# Designing a minibinder for bifunctional (p)ppGpp synthetase/guanosine-3',5'-bis(diphosphate) 3'-pyrophosphohydrolase

Target sequence: MKNRTVADTARALAVEHHRNQTYGNLPYTHHLTAVAGMVALFTTDQETIAAAWLHDIVEDTDVESEDIRYAYGNEIARIVDLVTDPEGLSRSEAKAISLPRAASDPRASLVKLADRYCHHQHDLLTRDPIWAGKHIDEFDFFMMTFFQGGREQMPLYRMIADQRMPLQRLAELSPVLAM

Starting binder: MSALERRIAELREQLDDAMKDWQKDEKPARKPKALAIKAHFNGSPKERKKRKKEFYDALEDVNKTFSKVEEVATELDALEAKLRRENGEDPDDD

All structures and outcomes here are computed predictions, without experimental confirmation.

## Step 1: E26A/D94N

Q: What does E26A/D94N do to the starting binder, our first template?

A: The modelled interface improves, and this becomes the template. In binder helix 1, E26 rests against the target's F147 and G149, which alanine only grazes. Removing a charge beside this nonpolar loop may help, though D94N, a terminal change without target contact, is not tested separately.

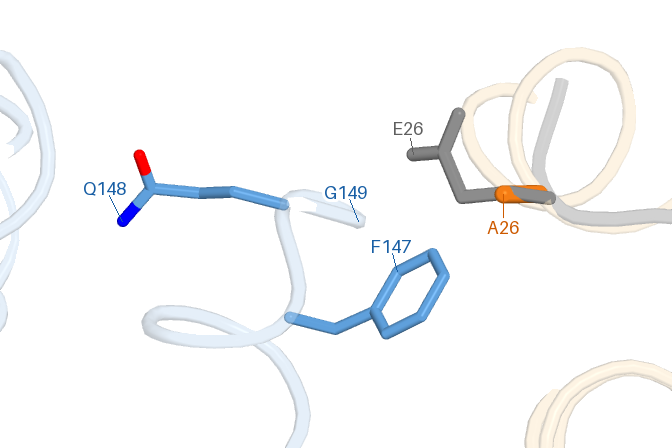
E26A near target F147, Q148 and G149, with the old side chain gray, the new one orange and target residues blue. Only one of the repeated predictions is pictured each time, with dashes for its possible hydrogen bonds; the text follows the consensus of the predictions, so the two can differ.

## Step 2: L35D/E70D

Q: How does the template respond to L35D/E70D?

A: The pair is predicted to be tolerated, without gain, so the template stays. In binder helix 2, the shorter D70 loses the salt bridge to target R158, apparently at little cost. Position 35 makes no lasting target contact.

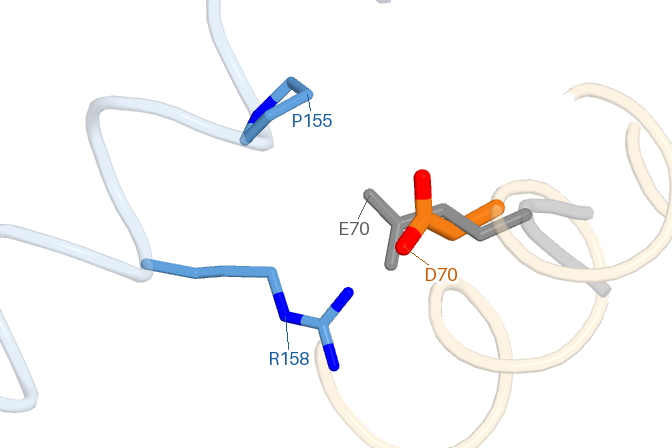
E70D with target P155 and R158.

## Step 3: W22Y/R30M/K52M

Q: What follows from W22Y/R30M/K52M?

A: Computed binding holds about level, and nothing is kept. Binder Y22 gives up tryptophan's contacts with target G150 and R151 but hydrogen-bonds to the G149 backbone. M30 newly reaches target F147 and Q148, while M52 loses lysine's salt bridge to target D140. Gains and losses may cancel.

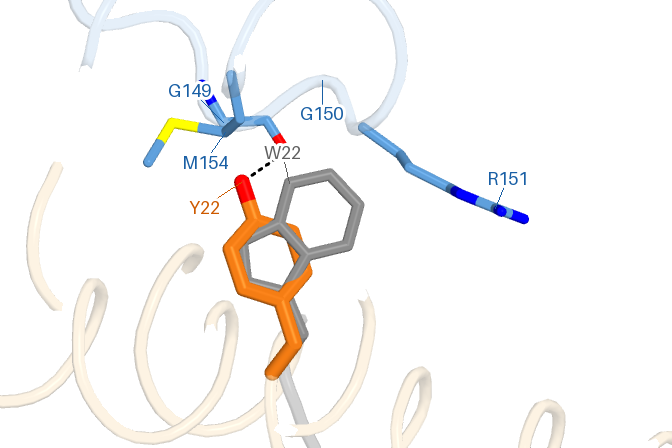
W22Y with target G149, G150, R151 and M154.

## Step 4: Q23L/A26R/K52E

Q: Does Q23L/A26R/K52E help or hurt?

A: It is expected to hurt and is dropped. Binder R26 gains hydrogen bonds to target Q148, but L23 loses one to the G149 backbone, and binder K33 loses those to the target's T145 and F147 backbones. E52 also faces target D140 with a like charge, plausibly turning attraction into repulsion.

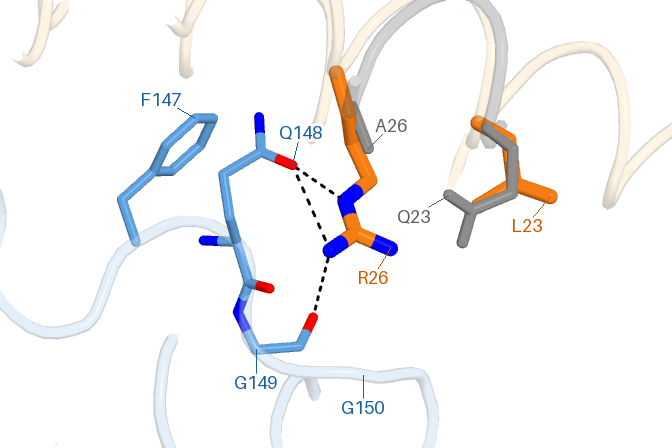
A26R and Q23L with target F147, Q148, G149 and G150.

## Step 5: A36L/F41L/L59F

Q: How does A36L/F41L/L59F fare?

A: Computed binding goes down sharply, so the template stands. Binder A36 normally meets target M144, F41 meets A96 and F141, and L59 meets F147 and Y157. These nonpolar contacts may depend on shape as well as hydrophobicity, but the variant cannot be placed reliably enough to identify a culprit.

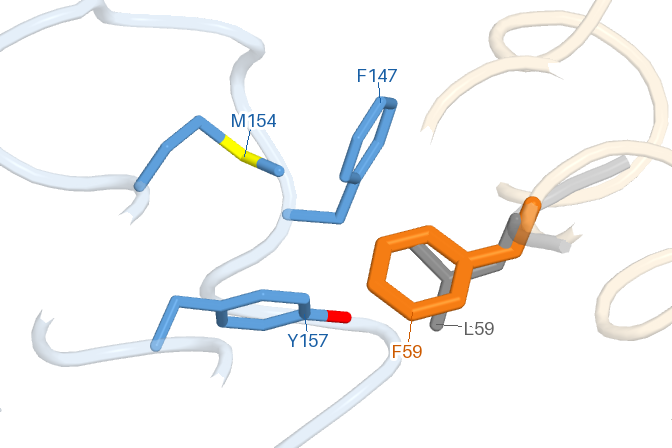
L59F, laid onto the earlier pose, with target F147, M154 and Y157.

## Step 6: D17E/Q23R/S67D

Q: What is the effect of D17E/Q23R/S67D?

A: The combination is predicted to be advantageous and becomes the template. Binder D67 turns serine's hydrogen bond with target R158 into a salt bridge, a likely source of the gain. R23 forfeits the hydrogen bond to target G149, and position 17 stays clear of the target.

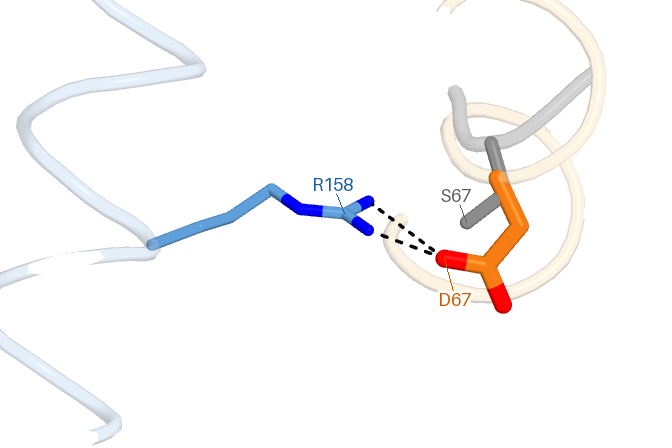
S67D with target R158.

## Step 7: A26S/L59E/E70Q

Q: What happens with A26S/L59E/E70Q?

A: The modelled interface deteriorates badly, and the changes are discarded. The binder shifts, leaving all three positions without lasting target contact. Glutamate at 59 probably suits the target's aromatic F147 and Y157 poorly, while neutral Q70 cannot form a salt bridge with target R158.

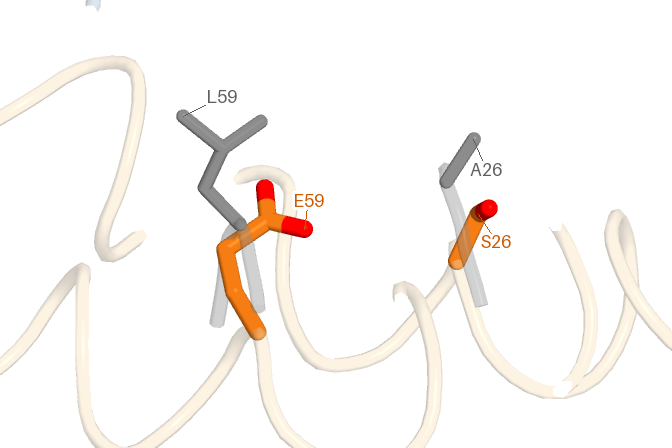
L59E and A26S, with the old binder laid onto the new pose and no target residue near enough to draw.

## Step 8: A36S/L59A/D67N

Q: How does A36S/L59A/D67N compare with the template?

A: It is predicted to be severely damaging and is rejected. With no trustworthy placement, the reasons are inferred: binder A59 offers less surface to target F147 and Y157, S36 brings a hydroxyl to nonpolar target M144, and N67 removes a charge partnering target R158.

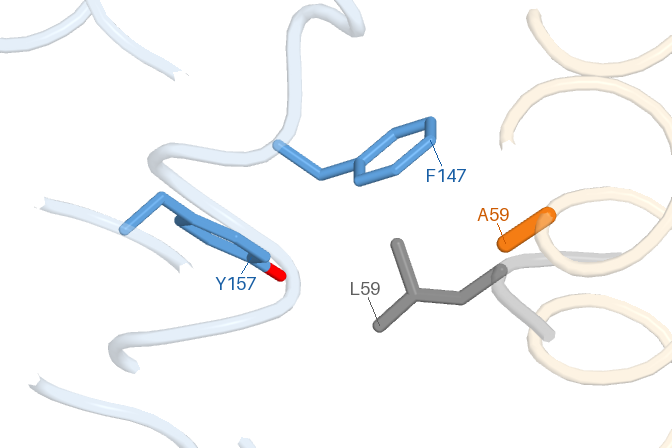
L59A with target F147 and Y157.

## Step 9: W22Y/R30M/E60I

Q: What comes of W22Y/R30M/E60I?

A: Computed binding goes up, making this the template. Binder Y22 hydrogen-bonds to the target's G149 backbone, M30 lies against F147 and Q148, and K33 gains a hydrogen bond to Q148. Unlike step 3, this retains binder K52, whose salt bridge may let those gains show. However, the template differs too, and I60 could contribute without touching the target.

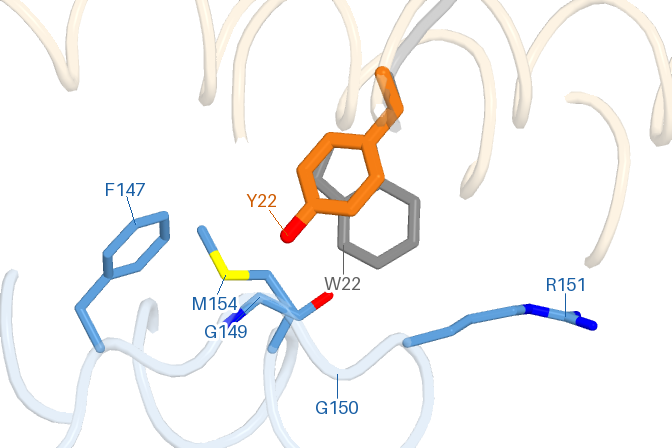
W22Y with target F147, G149, G150, R151 and M154.

## Step 10: K33D/L59F/F66M

Q: Where does K33D/L59F/F66M leave the design?

A: These changes are expected to hurt greatly and are not kept. The binder's position becomes uncertain. Its K33 hydrogen-bonds to target Q148 and the F147 backbone, a role that short, acidic aspartate is unlikely to fill. F59 may crowd target F147 and Y157, and M66 removes the ring covering target R151, M154, P155 and R158.

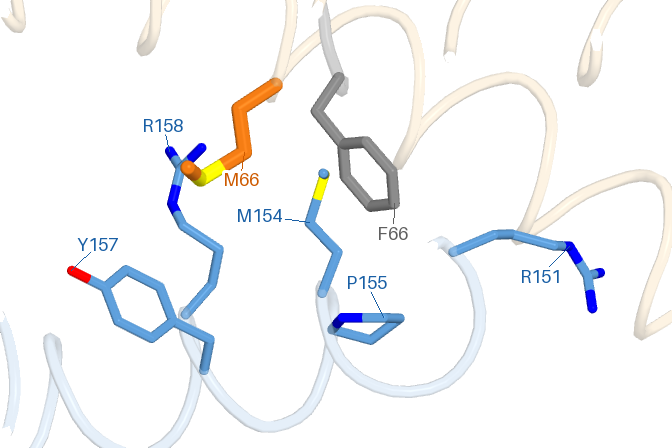
F66M with target R151, M154, P155, Y157 and R158.

## Step 11: F55Y/V62A/E70Q

Q: What is predicted for F55Y/V62A/E70Q?

A: The modelled interface deteriorates steeply, leaving the template in place. No dependable arrangement emerges. Binder Y55 may bury a hydroxyl among target M143, M144 and F147, while A62 offers F147 less surface than valine. Q70 also removes a charge near target R158.

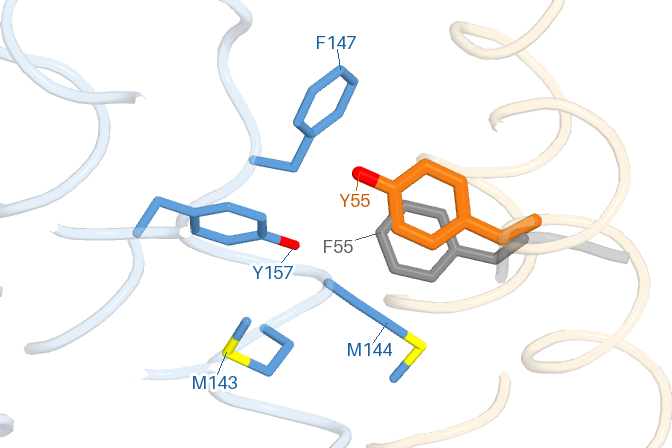
F55Y, laid onto the earlier pose, with target M143, M144, F147 and Y157.

## Step 12: F55T/F66K/E70R

Q: How is computed binding affected by F55T/F66K/E70R?

A: It goes far down, and the variant is set aside. Its placement is unreliable, but chemistry suggests why it suffers. The binder loses both aromatic rings, and K66 and R70 add positive charge where the target presents R151 and R158.

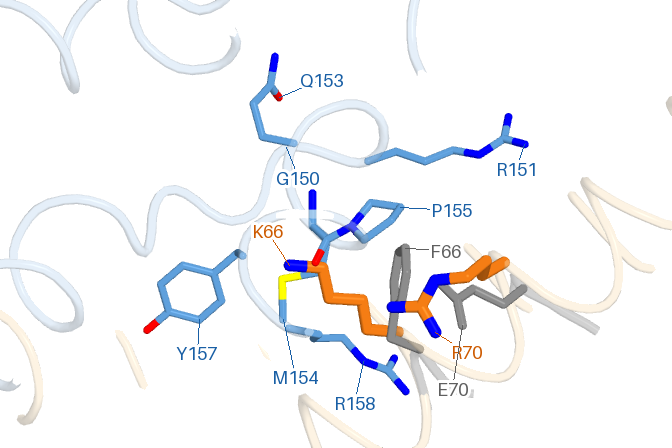
F66K and E70R, laid onto the earlier pose, with target G150, R151, Q153, M154, P155, Y157 and R158.

## Step 13: Y22W/K38R/F66Y

Q: What does Y22W/K38R/F66Y bring?

A: It is predicted to be damaging, so the template remains. Binder W22 regains broad contact with target G150, R151 and M154 but loses the hydrogen bond to G149. Y66 loses contact with target R151, and position 38 touches nothing on the target. Either aromatic swap could be responsible.

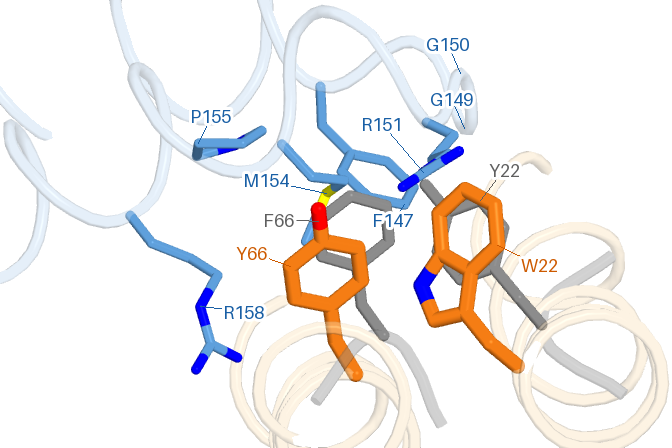
F66Y and Y22W with target F147, G149, G150, R151, M154, P155 and R158.

## Step 14: H40A/F66Y/A73I

Q: What results from H40A/F66Y/A73I?

A: Computed binding goes down heavily, and none of it carries forward. Binder A40 hardly reaches target F141 and M144, which histidine covers. Y66 again loses target R151, although I73 now leans on it. Removing the histidine ring may explain the larger drop than in step 13, but other changes differ too.

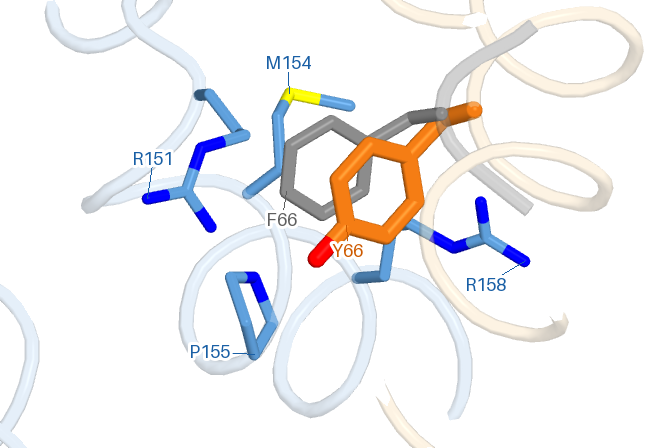
F66Y with target R151, M154, P155 and R158.

## Step 15: I37M/F66A

Q: How does the template take I37M/F66A?

A: The pair is expected to hurt and is discarded. Binder M37 extends beyond target M144 to F141 and T145, but A66 loses target R151 and P155, and binder L59 loses target Y157. The missing ring probably outweighs methionine's extra reach.

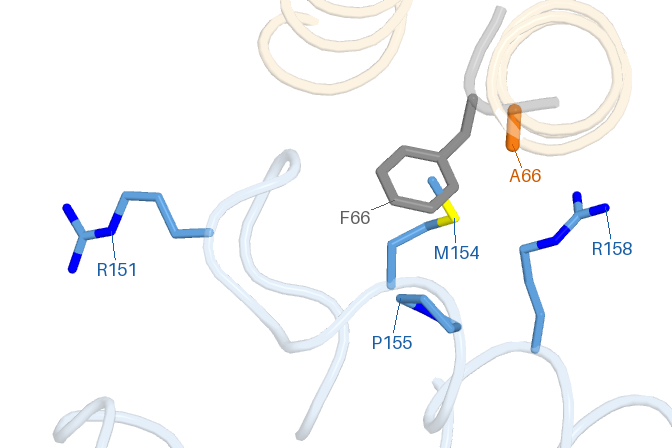
F66A with target R151, M154, P155 and R158.

## Step 16: P28K/T65S/K68P

Q: What difference does P28K/T65S/K68P make?

A: The set is predicted to be tolerated with little change, and the template is retained. None of these binder positions holds a target contact, which may explain the indifference, although proline often disturbs a helix.

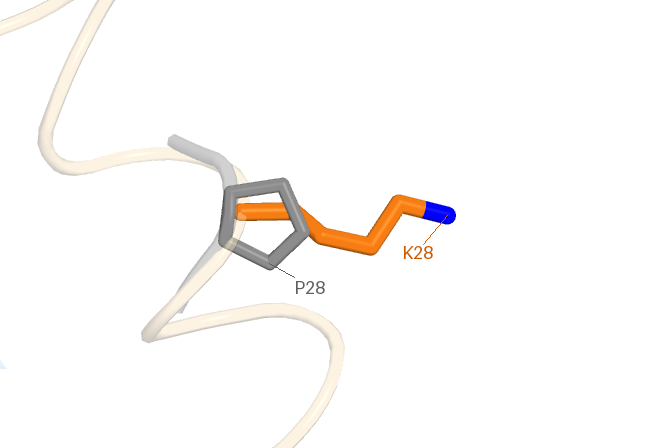
P28K, with no target residue near enough to draw.

## The best design and what the target wants

The step 9 template is the overall best, with a confidently modelled interface and computed binding far above the start. It carries D17E/W22Y/Q23R/E26A/R30M/E60I/S67D/D94N.

Final binder: MSALERRIAELREQLDEAMKDYRKDAKPAMKPKALAIKAHFNGSPKERKKRKKEFYDALIDVNKTFDKVEEVATELDALEAKLRRENGEDPDDN

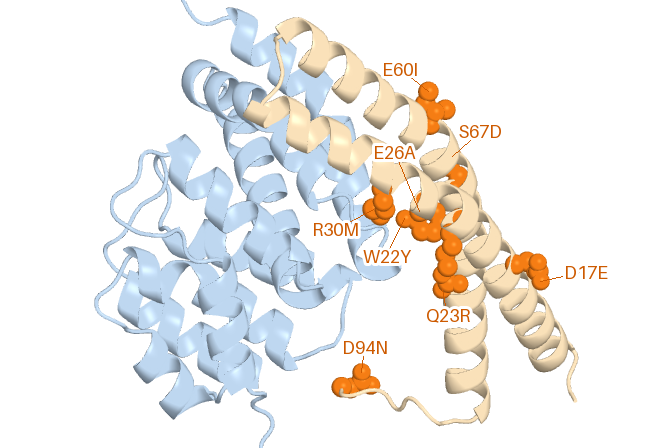
The final complex, with the target pale blue, the binder pale orange and side chains that differ from the start as orange spheres.

Since changes always come in groups, preferences at single positions are inferences. The predictions favor a closely fitted nonpolar center: binder F55, L59 and V62 around target F147, with A36, I37, H40 and F41 covering target M144 and F141. They also favor phenylalanine at binder position 66, across target R151, M154, P155 and R158. Every variant replacing F55, L59 or F66 fares worse.

Along the target's F147–G149 loop, the favored binder has hydrogen-bond donors at Y22 and K33, a small A26 and a nonpolar M30. At the edges, the predictions favor opposite charges: binder K52 for target D140, and D67 and E70 for target R158, though D70 is tolerated. They argue against resizing or adding polarity to the central side chains, removing the H40 ring, and placing like charges beside target D140 or R158.